Shaping a minibinder against a bacterial catalase

The binder covers a catalase surface made of a long helix, an exposed strand with its adjoining loop, and parts of neighbouring helices. The catalase comes from Gammaproteobacteria, and the 92-residue minibinder meets it with two helices and a terminal strand. All structures and binding outcomes here come from computation, and none has been measured.

Target sequence: MTTVLSLPTAPLSTSSTNSPRDTETKSGNNSNERKQLELSQTQIQRHIESHRAVTTQHSSPPNYQYQPLDGALYIVSGDVVFDTSAEPNNPQATLEKAQLIRMASMAPIDPSLQDRNASQQAMMMVTQAKGEINTVSAESLGRHIDVLV

Starting binder: SELDRLLDDNVDVDEQEIEDLENMQAEGQWGDLSEEQREAAREAIRLAREAIAARRRVREGDPGALEEFLRLMRRFLRALRRFRGPRLRIPV

Here is the predicted structure of the unmutated complex.
Amino acid sequence: MTTVLSLPTAPLSTSSTNSPRDTETKSGNNSNERKQLELSQTQIQRHIESHRAVTTQHSSPPNYQYQPLDGALYIVSGDVVFDTSAEPNNPQATLEKAQLIRMASMAPIDPSLQDRNASQQAMMMVTQAKGEINTVSAESLGRHIDVLV
Amino acid sequence: SELDRLLDDNVDVDEQEIEDLENMQAEGQWGDLSEEQREAAREAIRLAREAIAARRRVREGDPGALEEFLRLMRRFLRALRRFRGPRLRIPV
């Protein structure tokens, strides 16, 4: 019986079912990547919605960027834009707007470095609005002081 | 008095806010800012400190200090306008 089919059929060819192992490895890698994308997507959405929740009237819609995986799209980054322009001829309204945007910048539970930078920039808008309100009043008061001197 | 209230509200940029601006510059966190914006921020910081000093002189009754304070504040606000854009983007 030199057919020895047991040796050539040494299930090495069967154990070389590398396809199943390759498939499992590939499937496992895609499963890990998908799980990471899903977690990141949830975190990004919550973070941006926390920013927007403070003042939707002064914020843009969310702007998301996507990465495809296995026929689905996943959010991998995003931004929101706030309107920091002054309210025309209304420094008090500008101040209130700036305070809302400053609060919005730090609204997420775990503020990022970019959130802190945005908060500092919104603080400059607050300072500008307060300064405009008070500079106009100081000029009026300065005229009264000049008369009394 | 009305002068005291006005001066208390007028430059509400305390030392911490000035330090925060200086730290942003030193840490390079504003690295995508233009050179004009960076110059505006430096000028705003300088003017804020000068305005605070002039404010103290107004409270001490120093003649001409109020006019100097108002000139410094107008320059400060102009520098802030050069720095601030109409939009604030927050990336994630």
């Amino acid at each position: 019986m030199t057919t020895v089919l047991s040796l050539p059929t040494a299930p090495l060819s069967t154990s070389s079912t590398n396809s199943p192992r390759d498939t499992e490895t590939k499937s496992g890698n895609n499963s890990n990547e998908r799980k990471q994308l899903e977690l990141s997507q949830t975190q990004i959405q919550r973070h941006i919605e926390s920013h927007r929740a403070v003042t939707t009237q002064h914020s843009s819609p969310p702007n998301y960027q996507y990465q495809p995986l296995d026929g689905a799209l996943y959010i991998v980054s995003g931004d929101v834009v706030f309107d920091t322009s002054a309210e025309p001829n209304n420094p008090q309204a500008t101040l209130e707007k700036a305070q809302l945007i400053r609060m919005a910048s730090m609204a997420p539970i775990d503020p990022s470095l970019q959130d802190r930078n945005a908060s500092q920039q919104a603080m400059m808008m607050v300072t500008q609005a307060k300064g405009e309100i008070n500079t106009v009043s100081a000029e009026s008061l300065g005229r009264h002081i000049d008369v009394l001197v | 008095s009305e002068l005291d209230r006005l001066l208390d509200d007028n430059v509400d940029v305390d030392e911490q806010e000035i330090e925060d601006l200086e730290n942003m510059q030193a840490e390079g966190q504003w690295g995508d800012l233009s050179e004009e914006q960076r110059e505006a921020a430096r000028e705003a910081i300088r003017l804020a400190r000068e305005a605070i000093a002039a404010r103290r002189r107004v409270r001490e009754g120093d003649p001409g200090a109020l006019e100097e304070f108002l000139r410094l504040m107008r320059r400060f606000l102009r520098a802030l306008r050069r720095f601030r854009g109409p939009r604030l983007r927050i990336p994630v």

Each variant is compared with the parent, the best design so far, which it replaces only if it does better. Substitutions are always in the binder.

Problem: Leu3, in the binder's first helix, rests against target Leu141 and Ile145. What does Leu3Lys do?

Solution: The modelled interface is essentially unchanged. Lysine finds no lasting partner, which suggests that this peripheral hydrophobic contact contributes little.

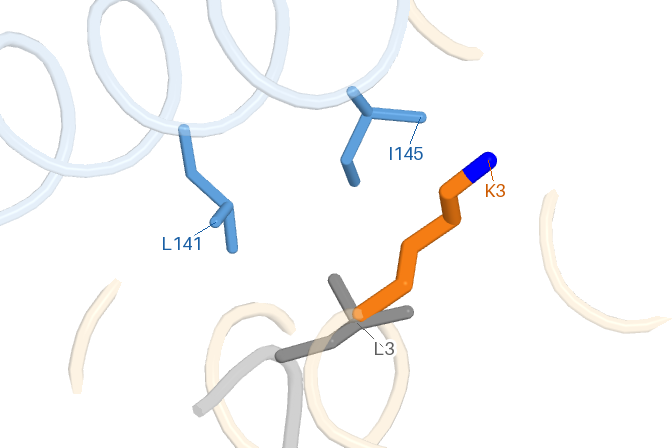
Leu3Lys, with the old side chain gray, the new one orange, and target Leu141 and Ile145 blue. Each close-up shows one of several predicted models, with close polar atoms joined by dashes; the text follows the consensus of the predictions, so the two can differ.

Problem: Binder Pro86, in the loop before the strand, makes backbone hydrogen bonds with target Thr84 and Ser85. How does Pro86Ile fare?

Solution: The modelled interface deteriorates sharply, and the binder cannot be placed reliably. Proline's ring may hold the loop in the shape those bonds need.

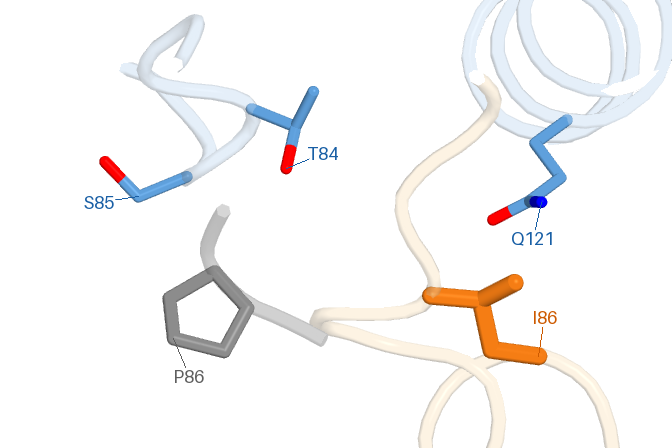
Pro86Ile laid onto the parent's pose, with target Thr84, Ser85 and Gln121.

Problem: Leucine branches farther from the backbone than isoleucine. What happens with Pro86Leu, beside the same target residues?

Solution: Again the modelled interface deteriorates greatly, with no dependable placement. Both results point to a need for proline's backbone constraint.

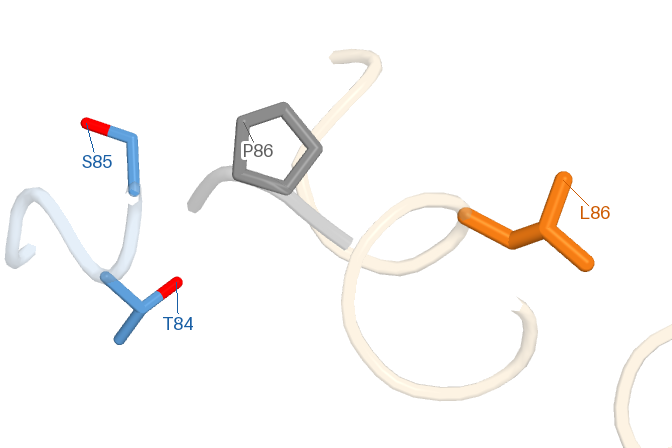
Pro86Leu laid onto the parent's pose, with target Thr84 and Ser85.

Problem: Binder Asp9 bonds through its backbone to target Asn134, while Leu77, in the binder's third helix, lies against target Gln128, Gly131 and Glu132. What follows from Asp9Leu/Leu77Lys?

Solution: A large deterioration of the modelled interface follows, leaving the pose uncertain. Burying a charge against the target helix may be costly, but neither substitution is tested alone.

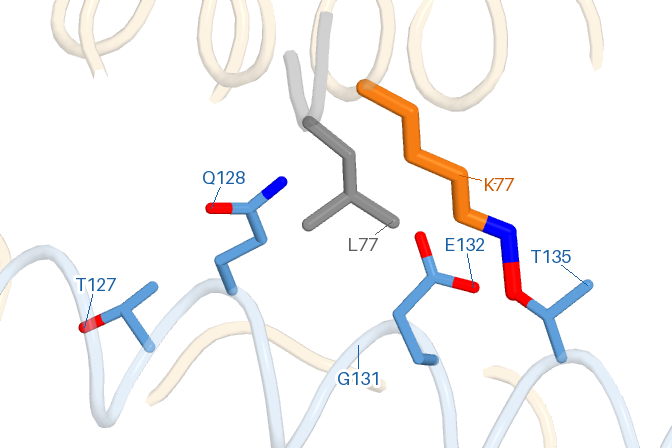
Leu77Lys, with target Gln128, Gly131 and Glu132.

Problem: On the binder strand, Arg89 touches target Asp79 and Val81. Does Arg89His matter?

Solution: The modelled interface holds level. Histidine keeps only the Val81 contact, so reaching the target's aspartate seems optional.

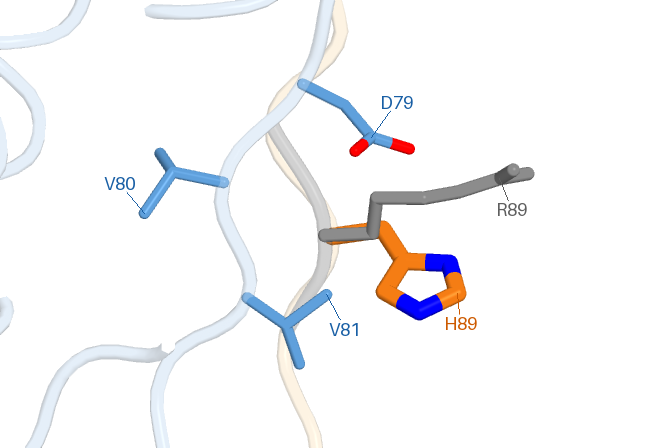
Arg89His, with target Asp79, Val80 and Val81.

Problem: Binder Ile90 nestles among target His51, Phe82, Ser105, Asp115 and Ala118, and its backbone pairs with target Val80. What does Ile90Ser do?

Solution: Overall, the modelled interface fares about the same. The pose shifts, with serine touching target Ala118 and pairing with the backbone of Phe82. New contacts from the binder's first helix may offset the lost packing.

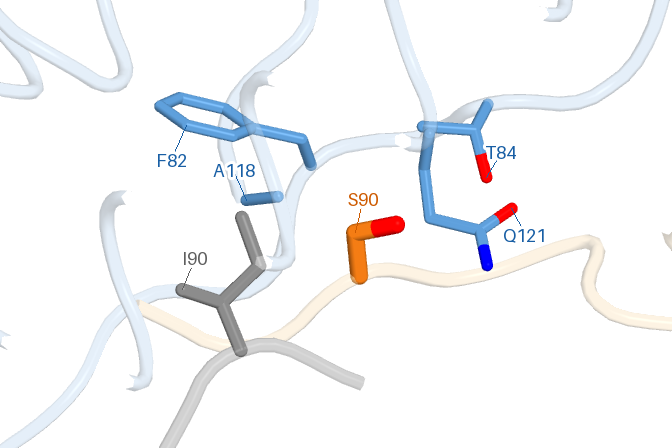
Ile90Ser, with the parent laid onto the new pose near target Phe82 and Ala118.

Problem: Arg84, ending the binder's third helix, touches target Met125 and hydrogen-bonds to target Gln128 and the Thr84 backbone. How does Arg84Leu fare?

Solution: The modelled interface improves greatly, and this variant becomes the parent. Leucine lies against target Met124, Met125 and Gln128. The methionines form a pliable, nonpolar patch that probably suits a compact hydrophobic side chain better than a charged one, even at the cost of hydrogen bonds.

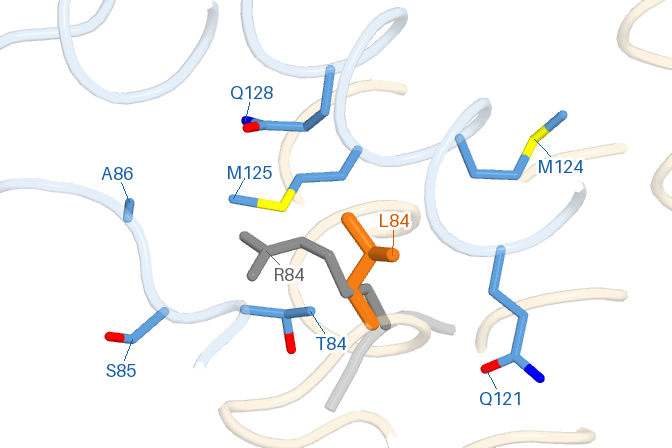
Arg84Leu, with target Met124, Met125 and Gln128.

Problem: In this parent, the neighbouring binder residue Phe83 has no persistent target contact. What comes of Phe83Ala?

Solution: The modelled interface stays about level. Alanine also lacks a steady partner, so the ring appears dispensable in this parent.

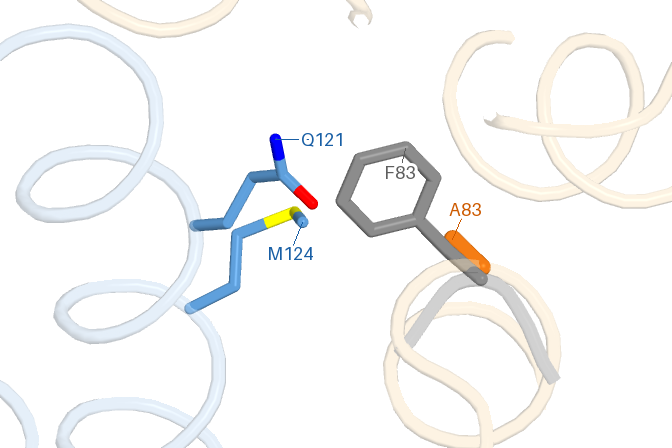
Phe83Ala, with target Gln121 and Met124.

Problem: In the binder's first helix, Asp12 currently has no stable partner, while Glu17 touches and hydrogen-bonds to target Thr127. What does Asp12Thr/Glu17Ile do?

Solution: The modelled interface improves, and both substitutions are carried forward. Threonine meets target Thr127, Lys130 and Gly131, and isoleucine reaches target Met124. Shedding two charges may let the helices pack more comfortably, though the credit cannot be divided.

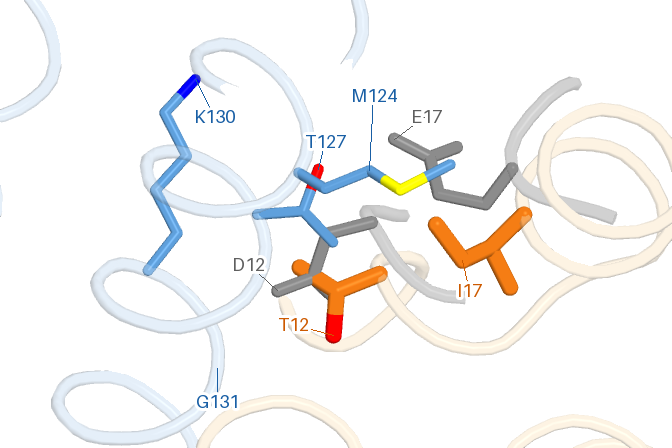
Asp12Thr/Glu17Ile, with target Met124, Thr127, Lys130 and Gly131.

Problem: From the third helix, binder Arg81 hydrogen-bonds to the backbone of target Thr84 and touches target Ala86. What happens with Arg81Met?

Solution: The modelled interface deteriorates severely. The binder adopts a different pose, in which methionine only grazes target Asn117 and Gln121. Arginine probably tethers the target loop through a bond that methionine's side chain cannot donate.

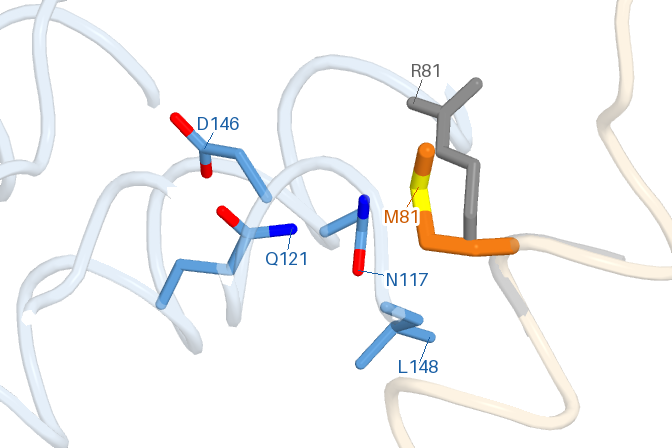
Arg81Met, with the parent laid onto the new pose near target Asn117 and Gln121.

Problem: Binder Leu84 covers the target's methionine patch, and binder Ile90 sits in the pocket around target Phe82. How does Leu84Pro/Ile90Val fare?

Solution: There is a large deterioration in the modelled interface, and the pose shifts. Proline merely brushes target Gln128, while valine keeps the strand pairing and much of the pocket. Since proline disturbs helices and position 90 earlier tolerates serine, Leu84Pro is the likelier cause, though it is not isolated.

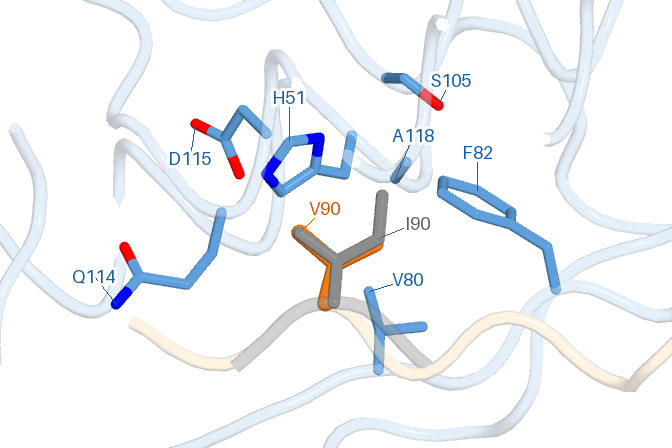
Ile90Val, with target His51, Val80, Phe82 and Asp115.

Problem: Binder Asp9 has its backbone bond to target Asn134, and binder Leu84 contacts target Met124, Met125 and Gln128. What follows from Asp9Glu/Leu84Asn?

Solution: The modelled interface deteriorates steeply, and no convincing pose emerges. Polar asparagine plausibly suits the methionines poorly, although the glutamate may contribute.

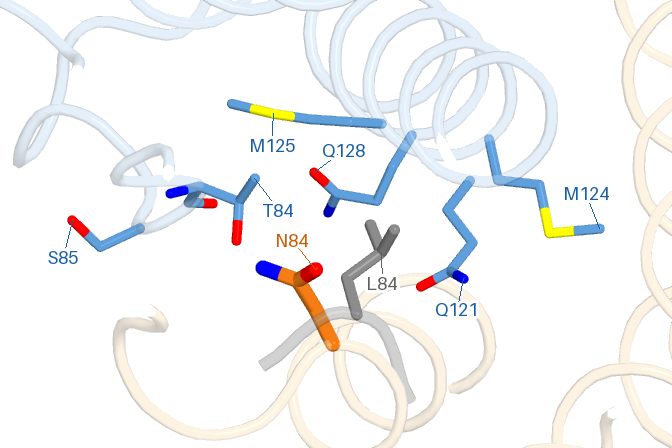
Leu84Asn laid onto the parent's pose, with target Met124, Met125 and Gln128.

Problem: Binder Phe83 now leans on target Met124. What does Phe83Leu do?

Solution: The modelled interface deteriorates. Leucine still touches that methionine, but the pose shifts and the first helix's contacts rearrange. The ring may matter more in this parent than in the one that tolerates alanine, but the contacts do not settle why.

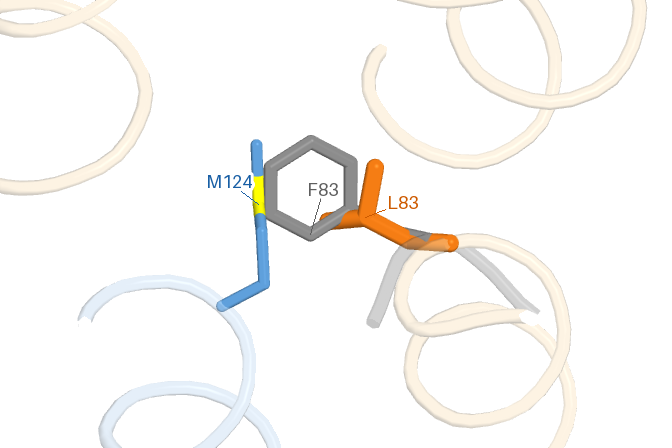
Phe83Leu, with the parent laid onto the new pose near target Met124.

Problem: Binder Leu80 touches target Gln128, one helical turn from binder Leu84 on the methionine patch. What comes of Leu80Asp/Leu84Tyr?

Solution: The modelled interface deteriorates heavily, leaving no trustworthy placement. A buried aspartate, an oversized tyrosine or both could be responsible.

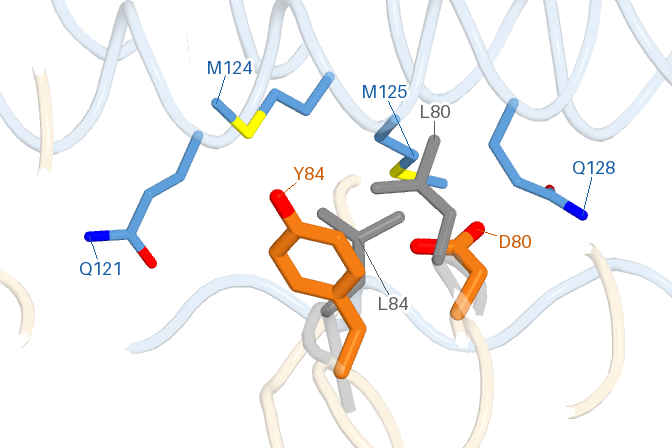
Leu80Asp/Leu84Tyr laid onto the parent's pose, with target Met124, Met125 and Gln128.

Problem: Asp20, in the binder's first helix, only skims target Gln120 and Met124. How does Asp20Met fare?

Solution: The modelled interface improves, making this variant the parent. The new side chain settles against target Met123 and Met124. Long, flexible and nonpolar, it probably covers surface that a short carboxylate matches poorly.

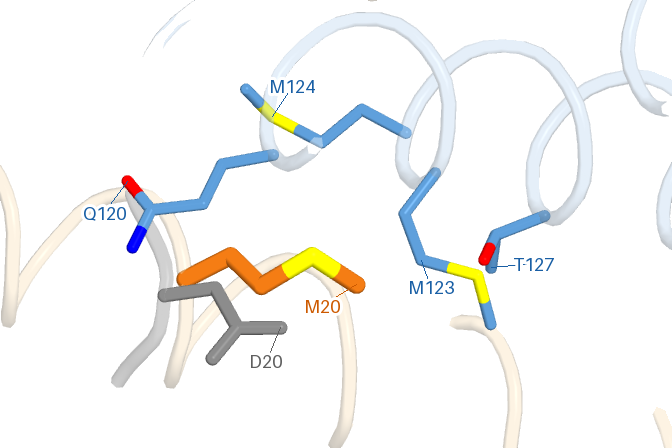
Asp20Met, with target Gln120, Met123, Met124 and Thr127.

Problem: Binder Leu77 lies over target Gln128, Gly131 and Glu132, with a backbone hydrogen bond to that glutamine. What happens with Leu77Phe?

Solution: The modelled interface shows little net change, so leucine stays. Phenylalanine keeps these contacts and adds target Thr135, but losses elsewhere, including binder Arg74's salt bridge to target Glu132, may cancel any gain.

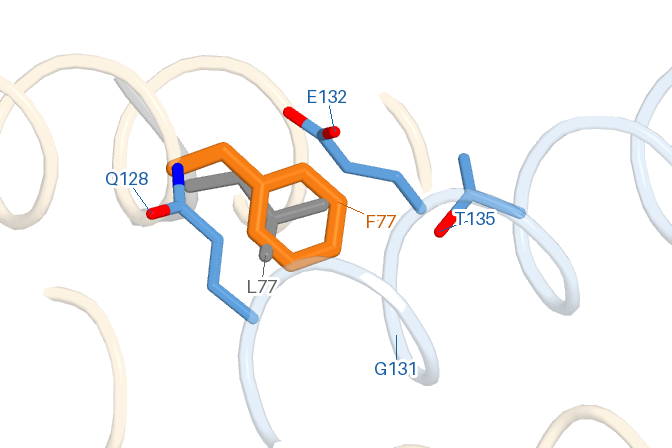
Leu77Phe, with target Gln128, Gly131, Glu132 and Thr135.

The best design carries Asp12Thr/Glu17Ile/Asp20Met/Arg84Leu. Its modelled interface improves greatly on the starting one and is predicted with confidence.

Final binder: SELDRLLDDNVTVDEQIIEMLENMQAEGQWGDLSEEQREAAREAIRLAREAIAARRRVREGDPGALEEFLRLMRRFLRALRRFLGPRLRIPV

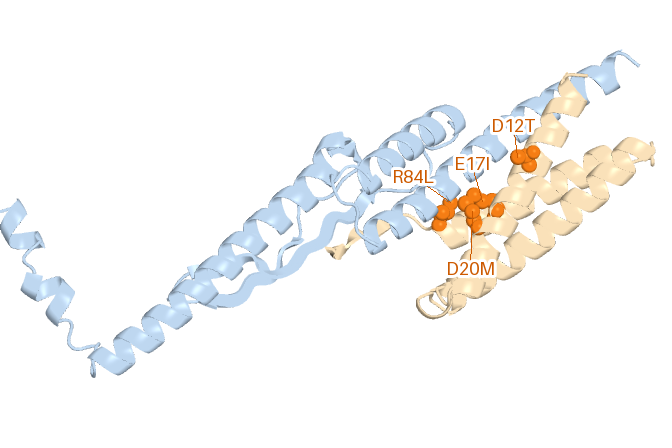
The final complex, with the target pale blue, the binder pale orange and the side chains of Asp12Thr/Glu17Ile/Asp20Met/Arg84Leu as orange spheres.

Above all, the predictions favor nonpolar cover for target Met123, Met124 and Met125. On the binder, that means leucine at 84, methionine at 20 and isoleucine at 17, the last tested only alongside threonine at 12. In that setting, phenylalanine is preferred to leucine at 83. Beside the target loop, they favor keeping binder Pro86 for its apparent rigidity and binder Arg81 for its hydrogen bond.

The binder strand pairs through its backbone and tolerates histidine at 89 or serine at 90, while position 3 accepts lysine and position 77 takes leucine or phenylalanine. The predictions argue against charges at binder positions 77 and 80, and against proline, asparagine or tyrosine at 84, although each of those warnings rests on paired substitutions.